The target is a PLAT domain-containing protein.

Target sequence: MAIEWSTHVNTDFYGQDGDYKDNTEKVEFKSGREIEYLKNSLPKKKHTVNLWLKDTGTAKVDGKTEFQHFLDWYETTAKSGTVPCNLTDIITGSGTKQYKVKVTGWTGLRHKEVSLELTEA

Starting minibinder: GKKKVRLFKAKKSFVYDKDKKFVTIEYTETHKFLNGKKTIEFSLTLKGKLKKIKKKLKKAIKETKKLYGKNVLYFLENMLDILNQ

Here is the predicted structure of the unmutated complex.
């Protein structure tokens, strides 16, 4: 019983590699050349991706920002990641796969960079 | 398919020394499409006193809107927001 992604939220996922270091508001992400090699060598059921969501009062649809729409969808429709969602296959860029979507965090002010874990269902 | 999910890497560094009012911002973005070709698209380094960096950052945002990708633009706008808090 897969659900659909919110129509108010973009699907421009991207991968992110690197270490986070916090030193006086320092954030550092490193190149993931070795990580990409390991991804290609092993079967993967989980994928870590990021998504930019608008969160400014000047960009609302139906009274909510894109970020607010996402949180509503995530909590009410995706049941906080327990319900599989139809998405384009993130490895091939074509076709449909089912993923459980889990929010692992976000940062930013007007531009929310949301971290997601996509688990193949 | 219509749209492809691509993998890319971003190296981001933001250091604000509040005592010295000194900011260092570094950004590098490399895109990799699933067909394996690595591409380096953008690299930016800004260092200086807070007031000077705010001016440089506003200029970089304006230029980035003209030329290039949403990821670096959103990063720069977030950095300006943080510095304006």
């Amino acid at each position: 019983m897969a659900i659909e992604w919110s129509t108010h939220v973009n699907t421009d996922f991207y991968g992110q590699d690197g270490d986070y270091k916090d030193n006086t508001e320092k954030v550092e992400f490193k190149s993931g050349r070795e990580i990409e090699y390991l991804k290609n060598s092993l079967p993967k059921k989980k994928h870590t991706v990021n998504l930019w969501l608008k969160d400014t009062g000047t960009a609302k649809v139906d009274g909510k920002t894109e970020f607010q729409h996402f949180l509503d969808w995530y909590e009410t429709t995706a049941k906080s990641g327990t319900v599989p969602c139809n998405l384009t296959d993130i490895i091939t860029g074509s076709g449909t796969k089912q993923y459980k979507v889990k929010v692992t965090g976000w940062t930013g002010l007007r531009h929310k960079e949301v971290s997601l874990e996509l688990t193949e269902a | 398919g219509k749209k492809k999910v691509r993998l890319f890497k971003a190296k981001k560094s933001f250091v604000y020394d509040k005592d010295k009012k000194f900011v260092t911002i570094e950004y590098t973005e490399t895109h990799k499409f699933l067909n394996g070709k690595k591409t380096i698209e953008f690299s930016l380094t800004l260092k200086g006193k807070l007031k000077k960096i705010k001016k440089k950052l506003k200029k970089a945002i304006k230029e980035t809107k003209k030329l290039y990708g949403k990821n670096v633009l959103y990063f720069l706008e977030n950095m300006l927001d943080i510095l304006n808090q």

All structures and binding effects described here are computed, and would need experiments to confirm them.

The first variant is Asn71Ser + Tyr74Glu, in the binder's second helix, where Asn71 hydrogen-bonds to target Trp52 and Tyr74 lies against target Trp52 and His111. The calculation disfavors it relative to the starting design, which remains the baseline. No reliable pose emerges, possibly because a carboxylate is a poor substitute for a ring on this aromatic patch.

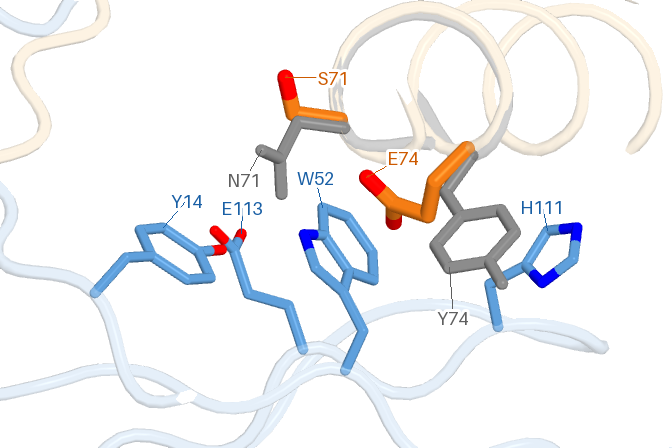
Tyr74Glu and Asn71Ser on the earlier pose near target Tyr14, Trp52 and His111, with old side chains gray, new ones orange and target residues blue. Throughout, dashed lines are the polar contacts of just the one model drawn; the text follows the consensus of the predictions, so the two can differ.

Phe8Lys + Lys70Arg changes a loop residue resting on target Tyr14 and a helix residue salt-bridged to target Asp12. Predicted affinity is far higher, and this becomes the baseline. In a shifted pose, both new residues pair with Asp12. Lys8 also keeps the Tyr14 contact and makes a backbone hydrogen bond with target Gly15, while Arg70 reaches target Asn10. Binder Leu7 settles onto target Phe13 and Tyr14, though the helix loses some hydrogen bonds. A better-seated loop may explain the gain, but neither edit can be credited alone.

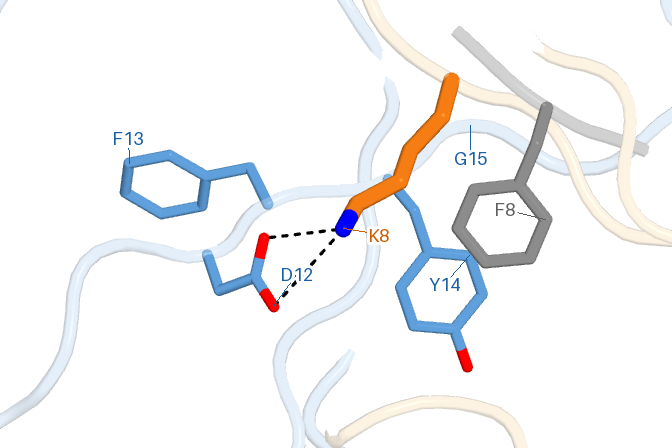
Phe8Lys beside target Asp12, Phe13, Tyr14 and Gly15.

Next comes Lys9Thr + Arg70Glu. Binder Lys9, in the first strand, lies along target Gly15, Gln16 and Asp17, while Arg70 meets target Asn10 and Asp12. By the model, this variant is far less likely to bind. The pose moves, Thr9 only grazes Gly15, and Glu70 has no lasting contact. Removing positive charge near these aspartates, and adding an acid, probably spoils the electrostatic match.

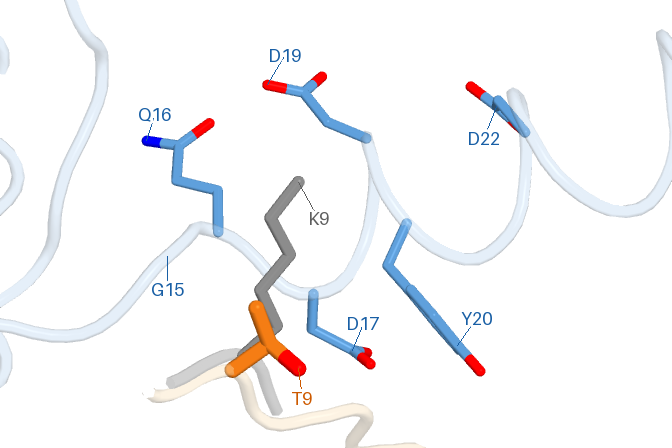
Lys9Thr with target Gly15, Gln16, Asp17 and Tyr20.

In Ala10Thr + Asn78Asp, the original alanine touches target Tyr14 and pairs with the backbone of target Gly15; the asparagine touches target Trp52 and hydrogen-bonds to the backbone of target Leu109. The pair is predicted to be deleterious. Both new residues keep those contacts, which leaves the result unexplained.

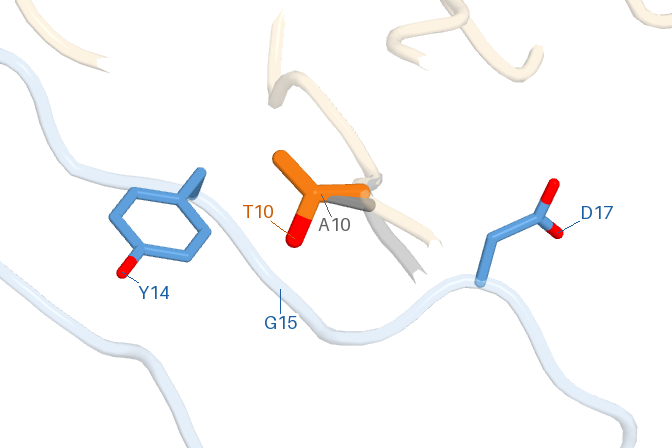
Ala10Thr next to target Tyr14, Gly15 and Asp17.

Tyr74Thr alone replaces the ring lying against target Trp52, Lys54 and His111. Predicted affinity is much lower. Threonine still reaches Trp52 and His111 but not Lys54, and binder Asn78 and Asp81 lose contacts with target Leu109. A small, branched side chain presumably cannot cover this surface as tyrosine does.

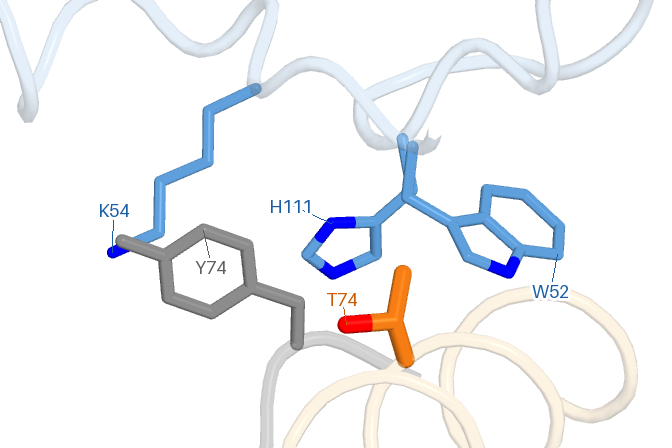
Tyr74Thr facing target Trp52, Lys54 and His111.

Glu77Tyr alters a helix residue that leans on target Arg110 and hydrogen-bonds to target His111. It is strongly disfavored by the calculation, and the binder cannot be placed with confidence. An acid likely suits this spot beside an arginine better than a bulky neutral ring.

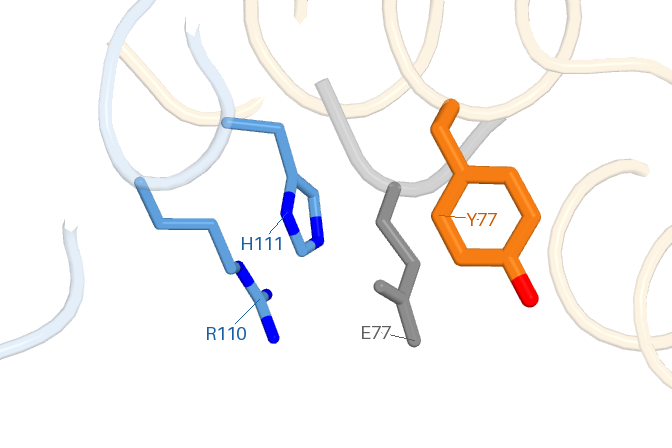
Glu77Tyr overlaid on the earlier pose, with target Arg110 and His111.

With Asn71Tyr, the residue replaced sits against target Tyr14 and Trp52. The model makes binding much less likely. Tyrosine keeps both neighbors and adds a hydrogen bond to target Asp12, but binder Leu7 leaves target Phe13 and Tyr14, and binder Lys9 leaves target Asp17. Accommodating the ring may unseat the loop and strand.

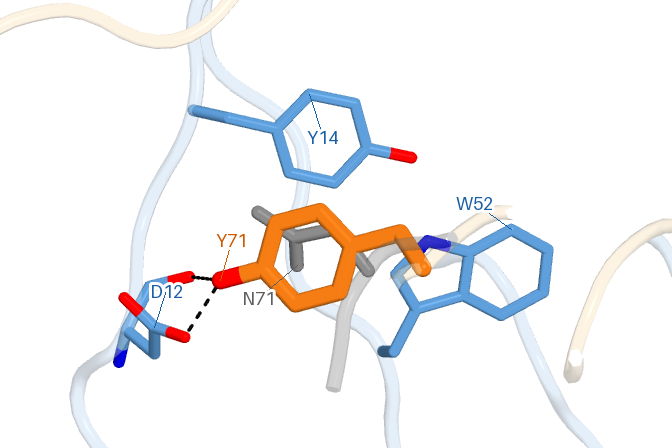
Asn71Tyr among target Asp12, Tyr14 and Trp52.

Leu7Phe + Ala10Ile enlarges the leucine touching target Phe13, Tyr14 and Val49 and the alanine lying along target Tyr14 and Gly15. The change is predicted to be about neutral and is not carried forward. Phe7 contacts target Ile91 instead, Ile10 preserves the backbone pairing, and binder Lys32 gains a salt bridge to target Asp22. Gains and losses may roughly cancel.

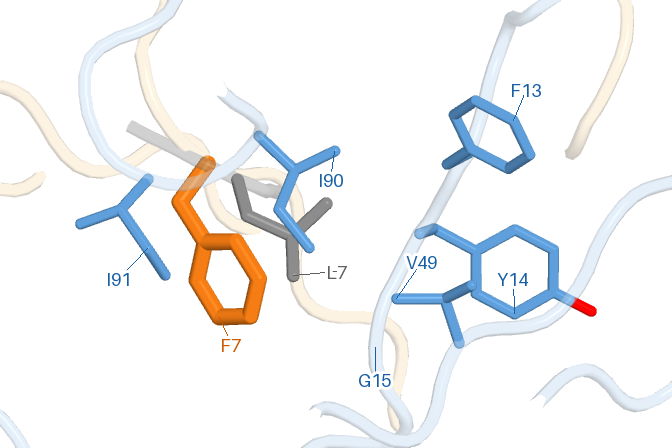
Leu7Phe with target Phe13, Tyr14, Val49 and Ile91.

Asn71Asp puts an acid in place of the amide beside target Tyr14 and Trp52. Predicted affinity is lower. Asp71 hydrogen-bonds to Trp52, but the pose shifts, binder Leu7 loses target Phe13 and Tyr14, and binder Lys8 loses its salt bridge to target Asp12. Repulsion from that nearby aspartate is a plausible cause.

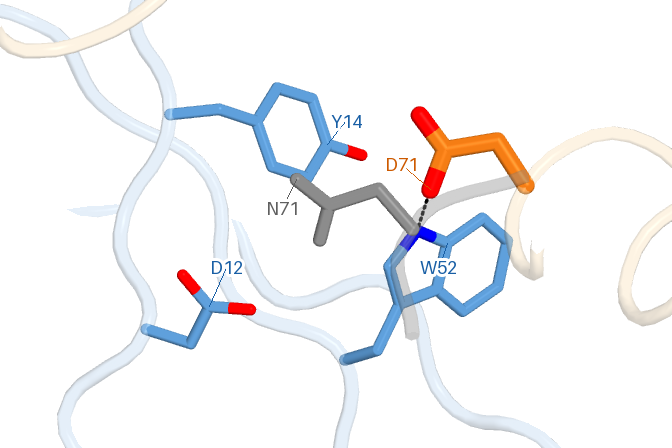
Asn71Asp near target Asp12, Tyr14 and Trp52.

Lys9Leu + Glu63Ala replaces the lysine running along target Gly15 to Asp17 and a first-helix glutamate with no stable target contact. The calculation favors it, and both edits enter the baseline. Leu9 contacts target Gly15, Asp17 and Tyr20, binder Lys38 pairs with Asp17, and binder Arg70 reaches target Trp52, although binder Leu7 comes off target Phe13 and Tyr14. Leucine against the Tyr20 ring may supply the gain, but Glu63Ala could contribute too.

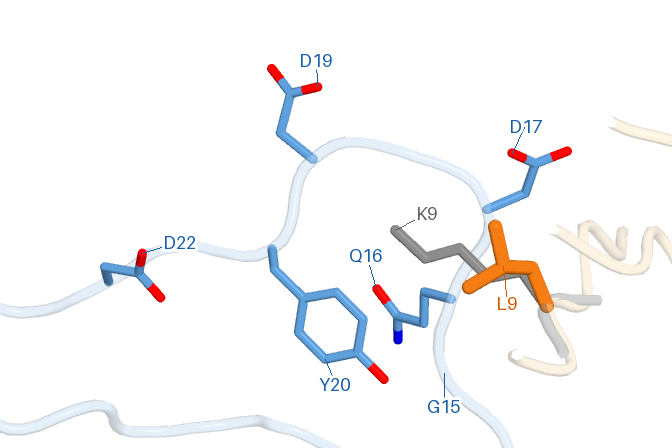
Lys9Leu alongside target Gly15, Gln16, Asp17 and Tyr20.

Leu7Lys + Glu77Asp edits a leucine now resting on target Tyr20 and the glutamate at target Arg110 and His111. It is predicted to be strongly deleterious. Lys7 merely brushes target Asn23, whereas Asp77 keeps its partners and adds a salt bridge to Arg110. Lost hydrophobic packing is one candidate explanation, though the shorter acid may also carry a cost.

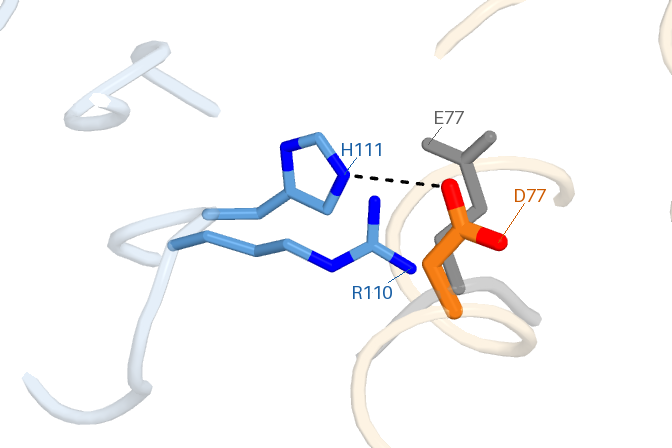
Glu77Asp beside target Arg110 and His111.

Leu34Phe + Glu77Asp shortens the same glutamate and changes a loop leucine that touches target Thr92. By the model, binding is far less likely. Asp77 again pairs with target Arg110, Phe34 hardly reaches target Ile91, and binder Leu7 loses target Tyr20. Suspicion falls on the shared edit, since aspartate suits helices less well than glutamate, but neither variant isolates it.

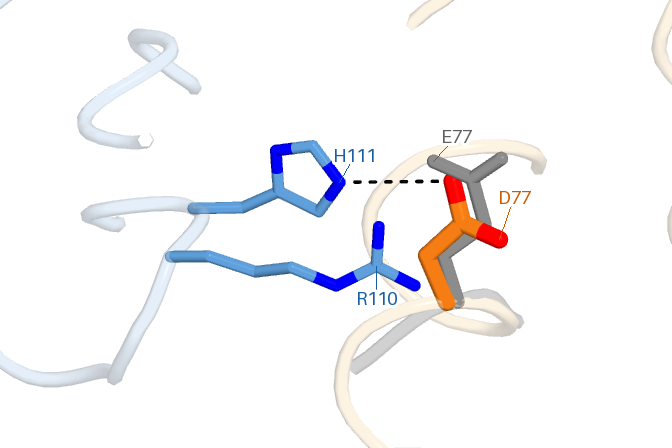
Glu77Asp with target Arg110 and His111, the old binder superimposed on the new pose.

In Lys11Tyr + Arg70Phe, the outgoing lysine only skims target Asp17, while the arginine lies against target Asn10 and Trp52. The calculation heavily disfavors this variant. With no dependable pose to inspect, one can only suspect that positive charge is missed near an acidic stretch of the target.

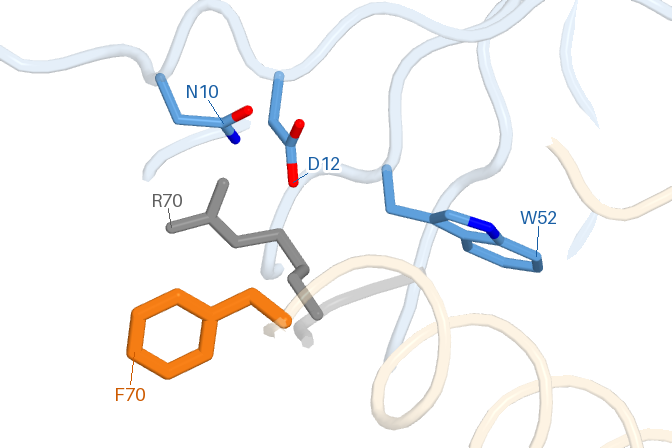
Arg70Phe placed on the earlier pose, near target Asn10, Asp12 and Trp52.

Arg70Ala changes only that arginine, the neighbor of target Asn10 and Trp52. Predicted affinity falls. Alanine makes no persistent target contact, suggesting that the arginine's reach, its charge or both are useful.

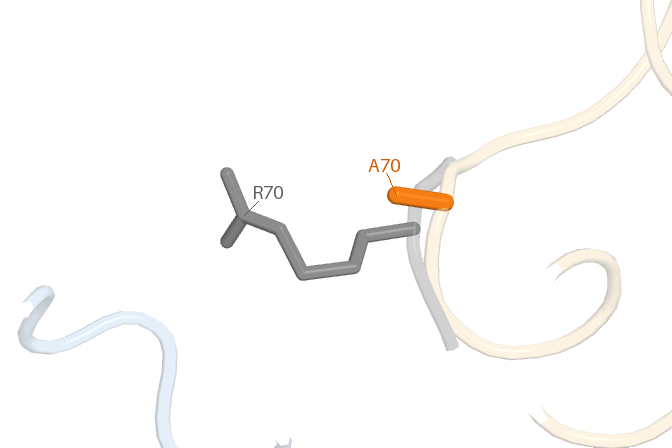
Arg70Ala, the old binder superimposed on the new pose, with no target residue close enough to draw.

Lys38Leu + Gln85Asn replaces a third-strand lysine salt-bridged to target Asp17 and the terminal glutamine resting on target Leu109. This variant is less likely to bind, by the model. Leu38 holds no contact and Asn85 scarcely meets Leu109. Binder Leu7 regains target Phe13, Tyr14 and Val49, apparently without making up the difference.

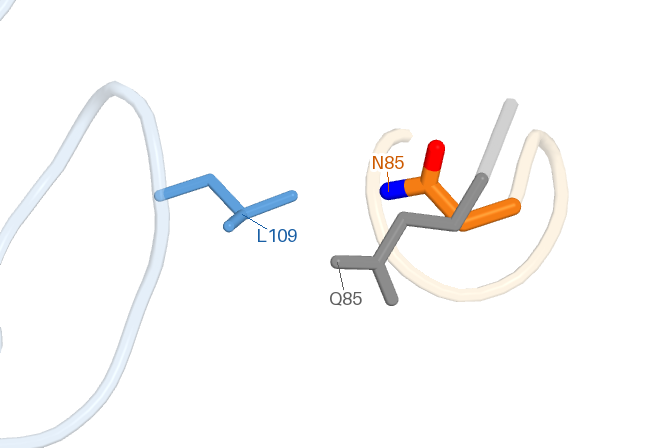
Gln85Asn next to target Leu109.

His31Gln changes a second-strand residue that has no consistent contact with the target. The edit is predicted to be beneficial and joins the baseline. Gln31 has no such contact either, but binder Leu7 returns to target Phe13 and Tyr14, while binder Lys8 gives up its salt bridge to target Asp12. The effect seems indirect, and the contacts do not show how it arises.

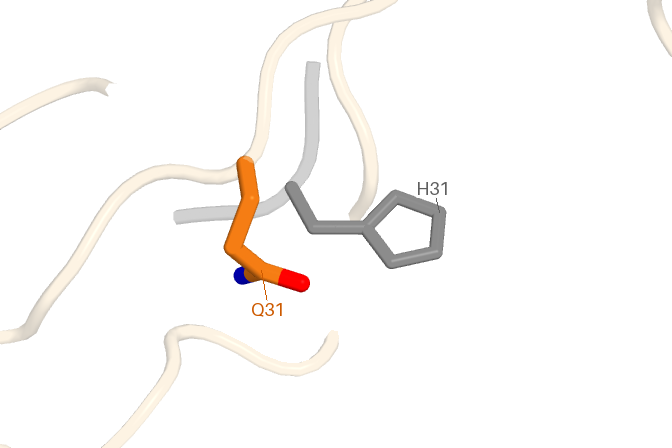
His31Gln, with no target residue near enough to be shown.

Ala10Ser adds a hydroxyl to a residue that touches target Tyr14 and makes backbone hydrogen bonds with target Gly15 and Asp17. Predicted affinity drops sharply. The pose shifts, Ser10 loses the backbone pairing and only grazes Tyr14, and binder Leu9 parts from Asp17. Size is an unlikely cause, since threonine and isoleucine kept the Gly15 pairing; the site probably needs nonpolar carbon against the ring.

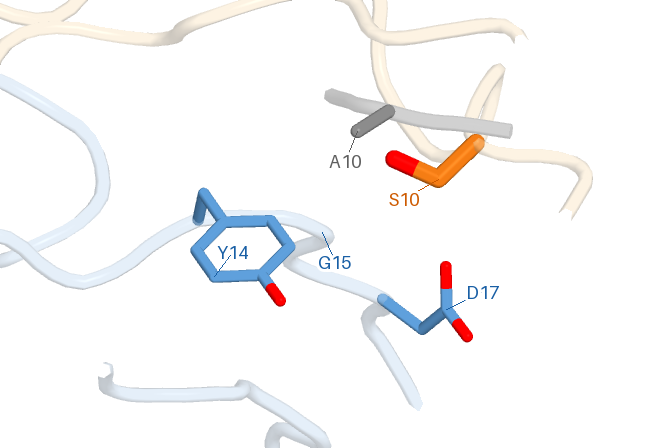
Ala10Ser with target Tyr14, Gly15 and Asp17.

Leu9Phe + Asn71Phe puts rings in place of the leucine on target Gly15, Asp17 and Tyr20 and the asparagine on target Tyr14 and Trp52. The pair is strongly disfavored by the calculation and yields no trustworthy pose. Crowding at binder position 71 would fit the earlier tyrosine result, although Phe9 may share the blame.

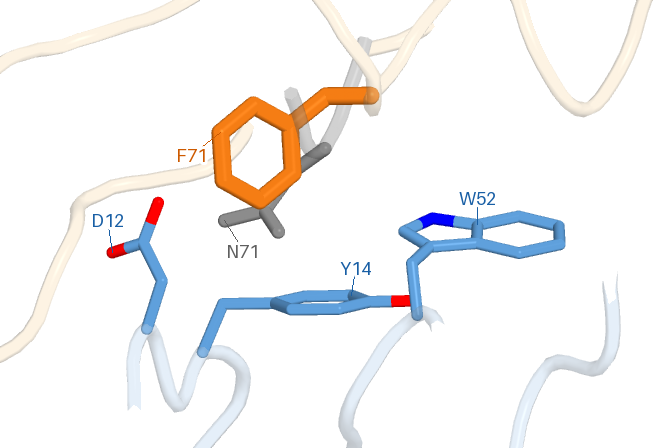
Asn71Phe by target Asp12, Tyr14 and Trp52.

Tyr74Thr recurs on the current baseline, where the tyrosine covers target Trp52 and His111. Once more it is predicted to be highly deleterious. This time no convincing pose is found, reinforcing the inference that the ring anchors the helix.

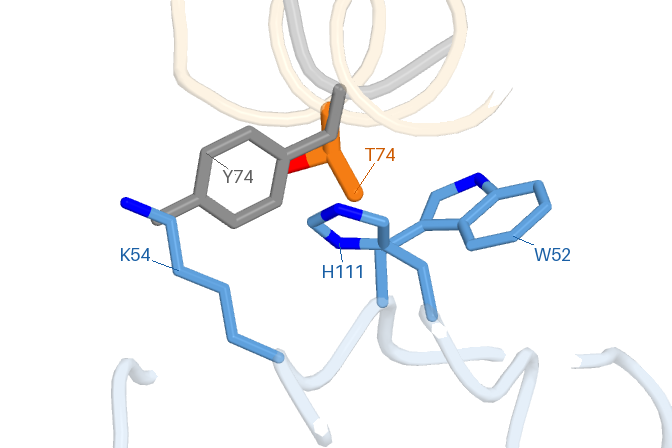
Tyr74Thr with target Trp52, Lys54 and His111.

The best design overall carries Phe8Lys + Lys9Leu + His31Gln + Glu63Ala + Lys70Arg. Its predicted affinity is far higher than that of the start, and its interface is modelled with confidence.

Final sequence: GKKKVRLKLAKKSFVYDKDKKFVTIEYTETQKFLNGKKTIEFSLTLKGKLKKIKKKLKKAIKATKKLYGRNVLYFLENMLDILNQ

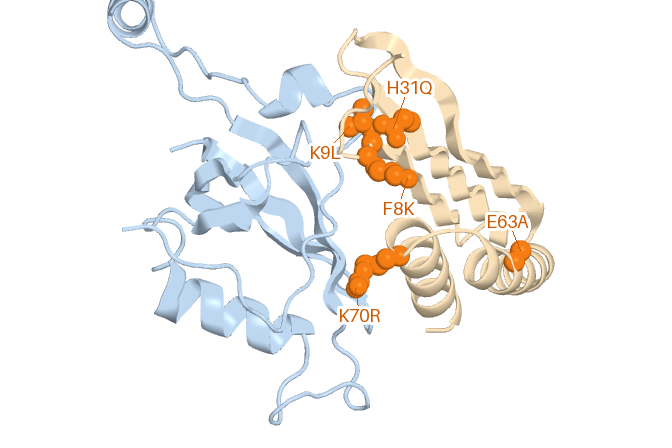
The whole final complex, with the target pale blue, the binder pale orange and side chains that differ from the start as orange spheres.

The predictions favor a binder that engages this target with both an extended segment and a helix. Binder residues 6 to 10 make backbone hydrogen bonds with target Ile90, Ile91, Gly15 and Asp17. Nonpolar side chains accompany that pairing: Leu7 against target Phe13, Tyr14 and Val49, Leu9 against target Tyr20, and Ala10 against target Tyr14. Lysine at binder position 8 belongs to a favored pair of edits, although its salt bridge appears dispensable. Nearby, binder Lys38 and Lys12 offer positive charge to target Asp17 and Glu113, respectively.

On the helix, the clearest preference is for the aromatic Tyr74 over target Trp52 and His111. Around it, the calculation favors a long, basic Arg70, a small, neutral Asn71, and Glu77 beside target Arg110 and His111. Binder Asn78, Asp81 and Gln85 extend the interface along target Leu109, with Asp81 also pairing with Arg110. Away from the interface, glutamine is preferred to histidine at binder position 31.

Single edits argue against serine at binder position 10, alanine at 70, a large ring or an acid at 71, a small residue at 74 and a ring at 77. Paired edits cast less certain doubt on lysine at 7, glutamate or phenylalanine at 70, and aspartate at 77. An added hydrogen bond or salt bridge is no guarantee of higher predicted affinity, especially when packing elsewhere is lost.